# Nanobody substitutions against a ribonuclease P protein

The target is the ribonuclease P protein component from Candidatus Woykebacteria.

Target sequence: MLPKDKRLNLKREISRIKKFGRRIESPLFSLLILDSSENPTKIGTITSSKLGGAVERNKARRVLSNLVEKNYGQLPVGVKIVLIAKKMLLESNNEEINAQFNSVLSKIHRRY

Starting nanobody, numbered sequentially along the chain: QVQLVETGGGLVQPGGSLRLSCTASGFTGNNYALTWYRQAPGKQRELVAVILFSTNEINYTDSVRGRFTISRDNTKNMVYLQMNSLKPEDTAVYYCNVGQNPSWGQGTQVTVSS

Here is the predicted structure of the unmutated complex.
């Protein structure tokens, strides 16, 4: 789990990120990214009741947290990122999850 | 401790070339991106080029694509930015950053002027 200063306050931030951020889709999750010029880069996760009960939401949260911790050093500086779990995340193995994150990571760094 | 030193800036005429160097040390593993940024006076720092160490994927901002080339020499802990066909709008202080390092180097000034 990331340190508290790298965690996004979703209650305060999500509306702006949804409105102005760039959305990148994968089969396992959606990613929102907004350039903020604020350090450090902050990340939040969303796990909804559409995933199932508390066990399913906790599992999804753990999977996304681990992905974020592993890949933090590969993210751009000064951004805000929200990952939104999809049900398929819970049905995928680590190899599929890592492959999809690497694909999204490549799209994060494209600047057009 | 992460150390970042940018060198290679200077004054060149439009159409000229420069090669910037970034010495980056104090890392283990491959889960890092190295990114070149630039900052013109009065403007926000902007991304120029990135190399992902885990995959060796490279990307550029549109305004430099085809003119700038990022490359890495792992044996010397060096990353380079070859800048060709320089334009006045490329004038800025250039910075490198690795792995979300909160400390920026001093940068290296690039000035493109006739």
């Amino acid at each position: 789990m990331l340190p508290k200063d790298k965690r996004l306050n979703l209650k305060r931030e999500i509306s702006r990120i949804k409105k102005f951020g760039r959305r990148i889709e994968s089969p396992l999750f959606s990613l929102l990214i907004l350039d903020s010029s604020e350090n450090p880069t902050k990340i939040g996760t969303i796990t909804s009741s559409k995933l199932g009960g508390a066990v399913e939401r906790n599992k999804a949260r753990r999977v996304l947290s681990n992905l974020v911790e592993k890949n933090y050093g590969q993210l751009p500086v000064g951004v805000k990122i929200v990952l939104i779990a999809k049900k398929m995340l819970l049905e995928s193995n680590n190899e599929e999850i890592n492959a999809q994150f690497n694909s999204v990571l490549s799209k994060i760094h494209r600047r057009y | 401790q992460v150390q970042l030193v940018e060198t290679g800036g200077g004054l060149v005429q439009p159409g000229g070339s420069l090669r910037l160097s970034c010495t980056a040390s104090g890392f283990t593993g491959n889960n890092y991106a190295l990114t070149w940024y630039r900052q013109a006076p009065g403007k926000q720092r902007e991304l120029v080029a990135v190399i992902l160490f885990s995959t060796n994927e490279i990307n550029y901002t549109d305004s430099v694509r085809g003119r700038f080339t990022i490359s890495r020499d792992n044996t010397k802990n060096m990353v380079y930015l070859q800048m060709n066909s320089l334009k006045p709008e490329d004038t800025a202080v250039y910075y490198c950053n690795v792995g979300q390092n909160p400390s920026w180097g001093q940068g290296t000034q690039v000035t493109v002027s006739s």

Every structure and effect described here is a computed prediction, not a measurement.

## 1. Asn31Trp

Asn31Trp is predicted to be strongly unfavorable for binding. In the starting design, our first reference, the binder's Asn31 reaches from CDR1 to hydrogen-bond with the backbone of the target's Lys70. With tryptophan there, no reliable pose emerges. The indole probably cannot reproduce the small amide's bond.

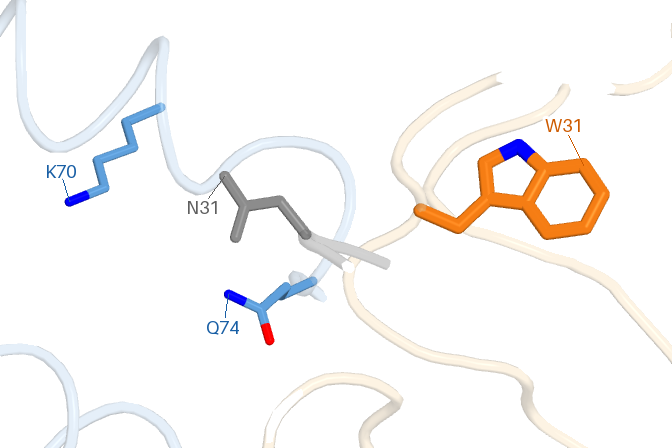
Asn31Trp overlaid on the reference pose near target Lys70 and Gln74, with the old side chain gray, the new one orange and target residues blue. The close-ups each come from a single predicted structure, whose polar contacts are dashed; only those that persist from model to model count as bonds in the text.

## 2. Asn31Phe

The Asn31Phe variant's predicted grip on the target is far looser than the reference's. A phenyl ring has no donor to offer the backbone of target Lys70, and again the complex cannot be placed with confidence.

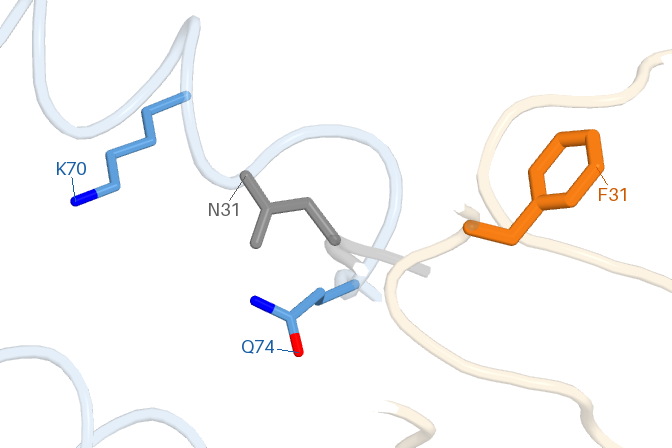
Asn31Phe overlaid on the reference pose, beside target Lys70 and Gln74.

## 3. Tyr32Gln

With Tyr32Gln, the reference is outperformed as a predicted binder. Both the old and new CDR1 side chains only graze the target's Gly73 and Gln74. The gain appears in CDR3, where the binder's Gln100 adds a hydrogen bond to the backbone of target Tyr72, so the smaller residue may help indirectly by letting the loops settle. This variant becomes the reference.

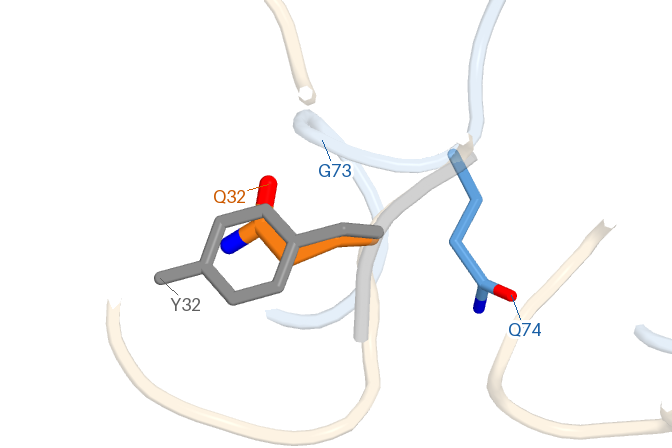
Tyr32Gln beside target Gly73 and Gln74.

## 4. Leu52Tyr

The computed effect of Leu52Tyr on binding is sharply unfavorable. In CDR2, leucine rests against the target's His109. Tyrosine packs on Gln74, Leu105 and His109, and hydrogen-bonds to His109 and the Leu105 backbone. The binder's Tyr37 and Asn59 also gain bonds to the target backbone.

However, binder Glu57 loses its bond to target Ser106, and Gln100 its bond to the Tyr72 backbone. The larger ring may make its contacts at the expense of better ones. Leucine stays.

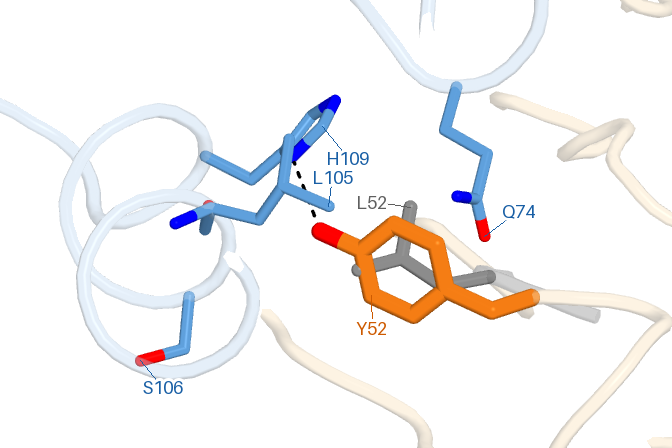
Leu52Tyr among target Gln74, Leu105, Ser106 and His109.

## 5. Asn31Phe on the Gln32 background

Retested alongside Gln32, Asn31Phe gives a much weaker modelled hold than the reference. The binder's Asn31 now packs on target Lys70 and Gln74 as well as making its hydrogen bond. Phenylalanine still yields no dependable pose, so shrinking its neighbor does not rescue it.

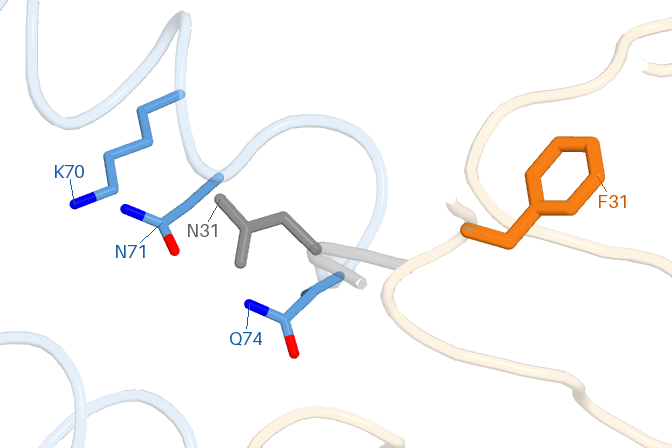
Asn31Phe overlaid on the reference pose, with target Lys70, Asn71 and Gln74.

## 6. Asn59Gly

Set against Asn59Gly, the reference remains the better predicted binder. Asn59 in CDR2 packs on the target's His109, whereas glycine hardly reaches it. The lost packing is the simplest explanation, though a more flexible backbone could contribute.

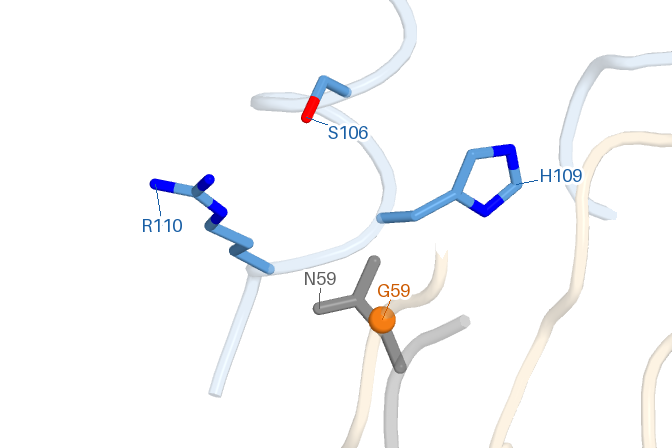
Asn59Gly near target Ser106, His109 and Arg110.

## 7. Ser54Trp

Ser54Trp comes out as highly unfavorable for predicted binding. This CDR2 serine hydrogen-bonds to the target's Gln74 through both its hydroxyl and its backbone. Tryptophan leaves the pose unresolved, which suggests that the site needs a small polar group held close to Gln74.

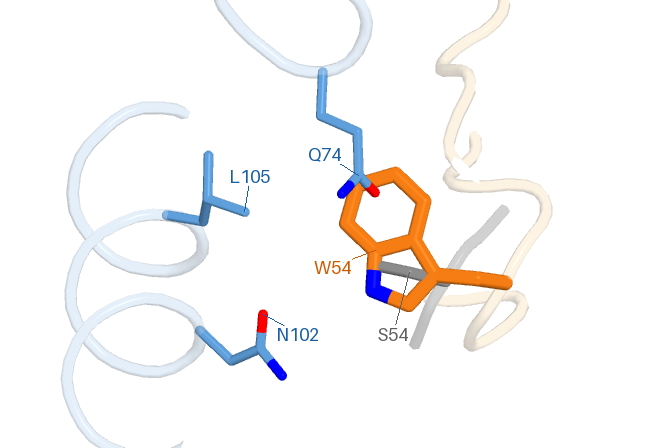
Ser54Trp overlaid on the reference pose, near target Gln74, Asn102 and Leu105.

## 8. Glu57Tyr

The Glu57Tyr variant is expected to grip the target more tightly than the reference. Glutamate, in CDR2, packs on the target's Ser106 and hydrogen-bonds to it. Tyrosine keeps the packing, bonds to the Ser106 backbone instead, and also lies against His109, while the binder's Asn59 gives up its own packing there. A ring tipped with a hydroxyl seems well suited to covering this helix surface. Tyr57 joins Gln32 in the reference.

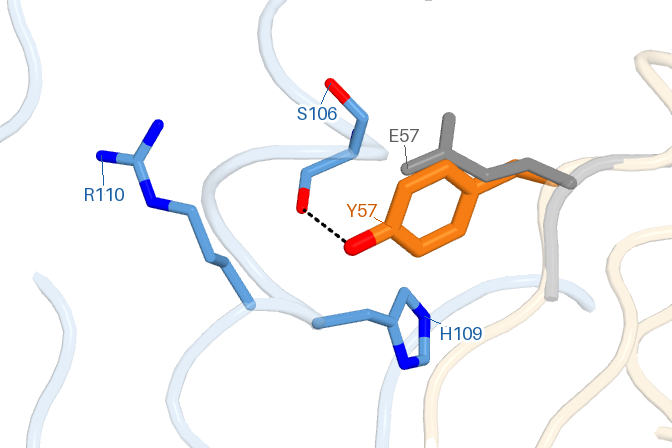
Glu57Tyr beside target Ser106, His109 and Arg110.

## 9. Asn31Val

Faced with Asn31Val, the reference is by far the stronger predicted binder. Valine is close to asparagine in size but cannot hydrogen-bond to the backbone of target Lys70, and no convincing pose is found. Bulk alone is therefore unlikely to explain the results at binder position 31.

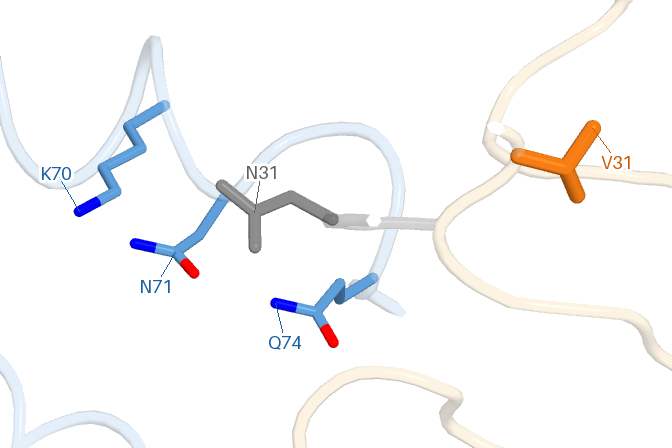
Asn31Val overlaid on the reference pose, with target Lys70, Asn71 and Gln74.

## 10. Tyr57Lys

For Tyr57Lys, the predicted effect on binding is heavily unfavorable. The binder's tyrosine bonds to the target's Ser106 backbone and packs on Ser106 and His109. Lysine merely brushes Ser106, and the whole pose shifts. A flexible, positive chain apparently replaces neither the ring's surface nor the bond that both tyrosine and glutamate make to Ser106.

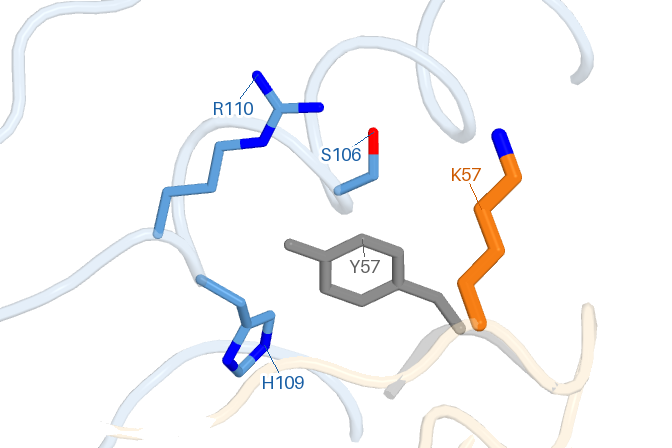
Tyr57Lys near target Ser106, His109 and Arg110.

## 11. Ile58Lys

The modelled grip of the Ile58Lys variant is tighter than that of the reference. Neither isoleucine nor lysine at this CDR2 position makes a persistent contact with the target, so the contacts do not explain the gain. Lys58 is carried forward with Gln32 and Tyr57.

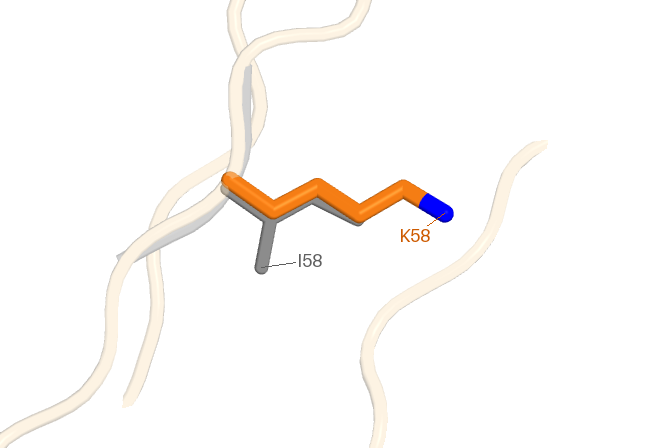
Ile58Lys, with no target residue close enough to be drawn.

## 12. Ser54Arg

Ser54Arg leaves the reference ahead in predicted binding. Serine's hydrogen bond to target Gln74 disappears, and arginine brings a positive charge close to the target's Lys70. The binder's Arg65 and Gln100 also lose their bonds to the backbones of target Tyr112 and Tyr72, respectively. As with tryptophan, a large residue seems a poor stand-in for the hydroxyl, and repulsion may add to the cost.

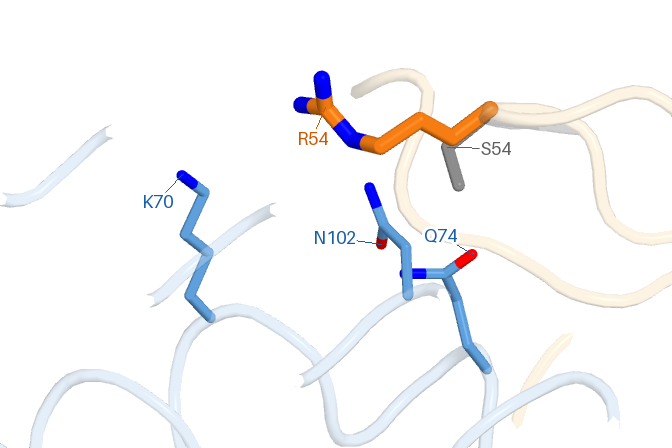
Ser54Arg near target Lys70, Gln74 and Asn102.

## 13. Gln100Tyr

Gln100Tyr is computed to be very unfavorable for binding. In CDR3, the glutamine hydrogen-bonds to the backbones of target Tyr72, Leu75 and Pro76, and packs on Tyr72 and Val77. Tyrosine only packs, on Tyr72 and Gly73. An amide can donate and accept at separate atoms, which probably matches this exposed backbone in a way a phenol cannot.

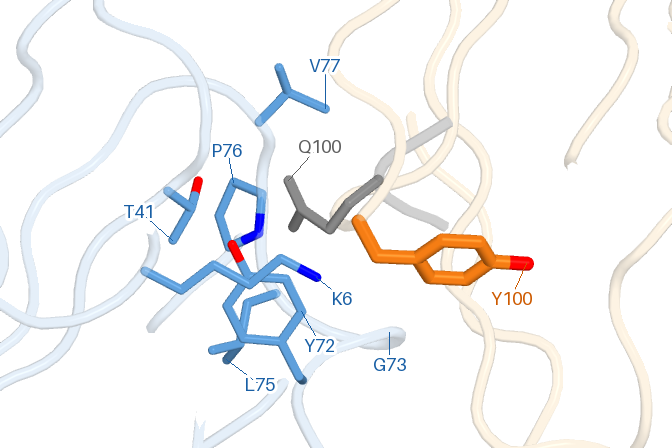
Gln100Tyr among target Lys6, Thr41 and the stretch from Tyr72 to Val77.

## 14. Val50Leu

The Val50Leu variant's predicted hold is about as tight as the reference's. Both aliphatic side chains pack from CDR2 onto the target's His109, and the extra carbon brings no new partner. The reference keeps valine.

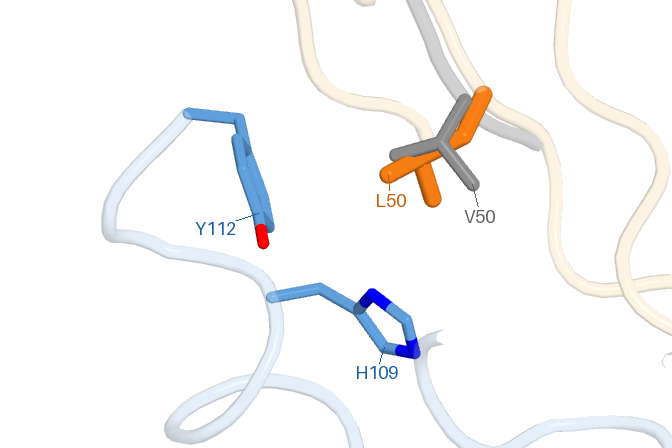
Val50Leu beside target His109 and Tyr112.

## 15. Asn31Trp on the Gln32/Tyr57/Lys58 background

With Asn31Trp tried again, the reference remains much the better binder in the prediction. Asparagine bonds to the target's Lys70 backbone and packs on Lys70 and Gln74, while tryptophan once more gives no trustworthy pose. The gains made elsewhere do not appear to compensate.

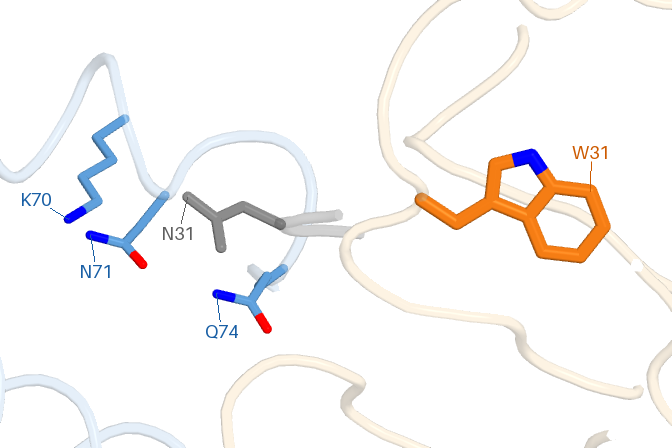
Asn31Trp overlaid on the reference pose, with target Lys70, Asn71 and Gln74.

## 16. Gly99Arg

The expected effect of Gly99Arg on binding is severely unfavorable. This CDR3 glycine makes only glancing contact with target Gly73 and Val77, yet arginine leaves the complex without a credible pose. There may be no room for a long, charged side chain, or glycine may allow the backbone shape that positions the binder's Gln100.

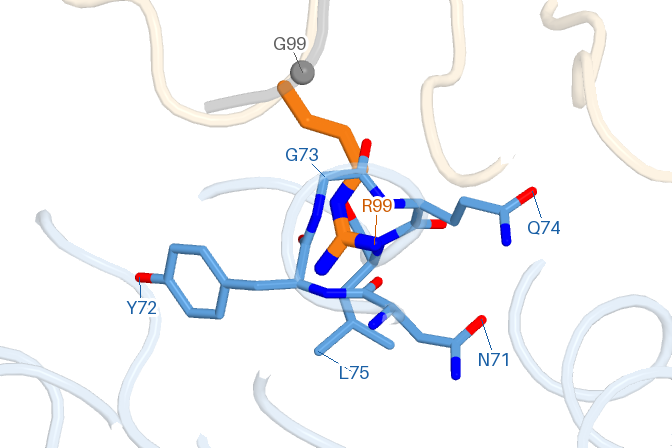
Gly99Arg overlaid on the reference pose, beside the target stretch from Asn71 to Leu75.

## 17. Asn31Pro

The Asn31Pro variant is predicted to hold the target far more loosely than the reference, and its placement is uncertain. Like the other replacements here, proline removes the amide that bonds to the backbone of target Lys70. It may also distort CDR1.

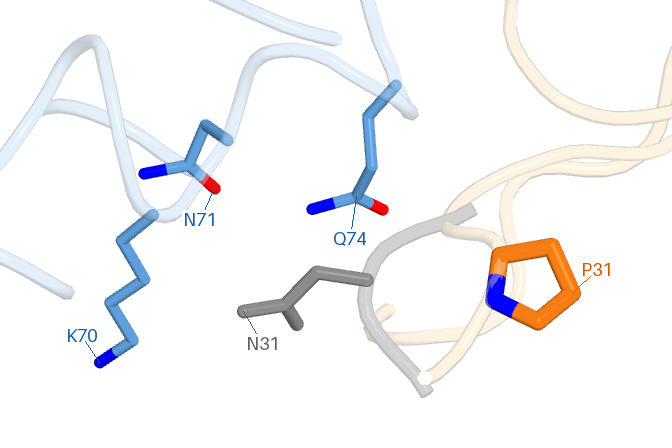
Asn31Pro overlaid on the reference pose, with target Lys70, Asn71 and Gln74.

## What the target wants from a binder

The best design is Tyr32Gln/Glu57Tyr/Ile58Lys. It is predicted to bind far better than the starting nanobody, with a confidently modelled interface.

Final sequence: QVQLVETGGGLVQPGGSLRLSCTASGFTGNNQALTWYRQAPGKQRELVAVILFSTNYKNYTDSVRGRFTISRDNTKNMVYLQMNSLKPEDTAVYYCNVGQNPSWGQGTQVTVSS

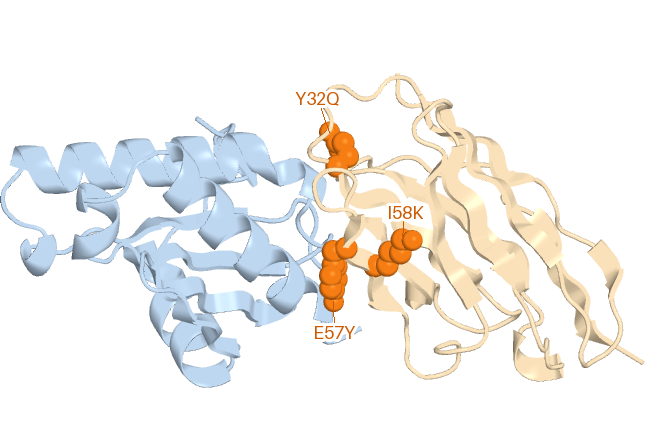
The final complex, with the target pale blue, the binder pale orange and the side chains that differ from the start as orange spheres.

Along the target's Lys70 to Val77, the predictions favor precisely placed polar groups. The binder's Asn31 and Gln100 use their amides to engage the target backbone, Ser54 offers a small hydroxyl to Gln74, and Ala33 bonds backbone to backbone with Gly73. Nearby, glutamine is preferred to tyrosine at binder position 32, and glycine to arginine at 99.

On the target helix carrying Leu105, Ser106 and His109, the predictions favor well-fitted packing. That means valine or leucine at binder position 50, leucine at 52, and tyrosine at 57, whose hydroxyl also bonds to the helix. Asn59 is worth keeping, and in the final model it bonds to the backbones of target His109 and Arg110. Lysine is favored at binder position 58 for no evident contact reason.

The changes to avoid, according to the predictions, are nonpolar residues at binder position 31, rings at 52, 54 and 100, and positive charges at 54, 57 and 99. Extra contacts at one position can still accompany weaker predicted binding when hydrogen bonds are lost elsewhere.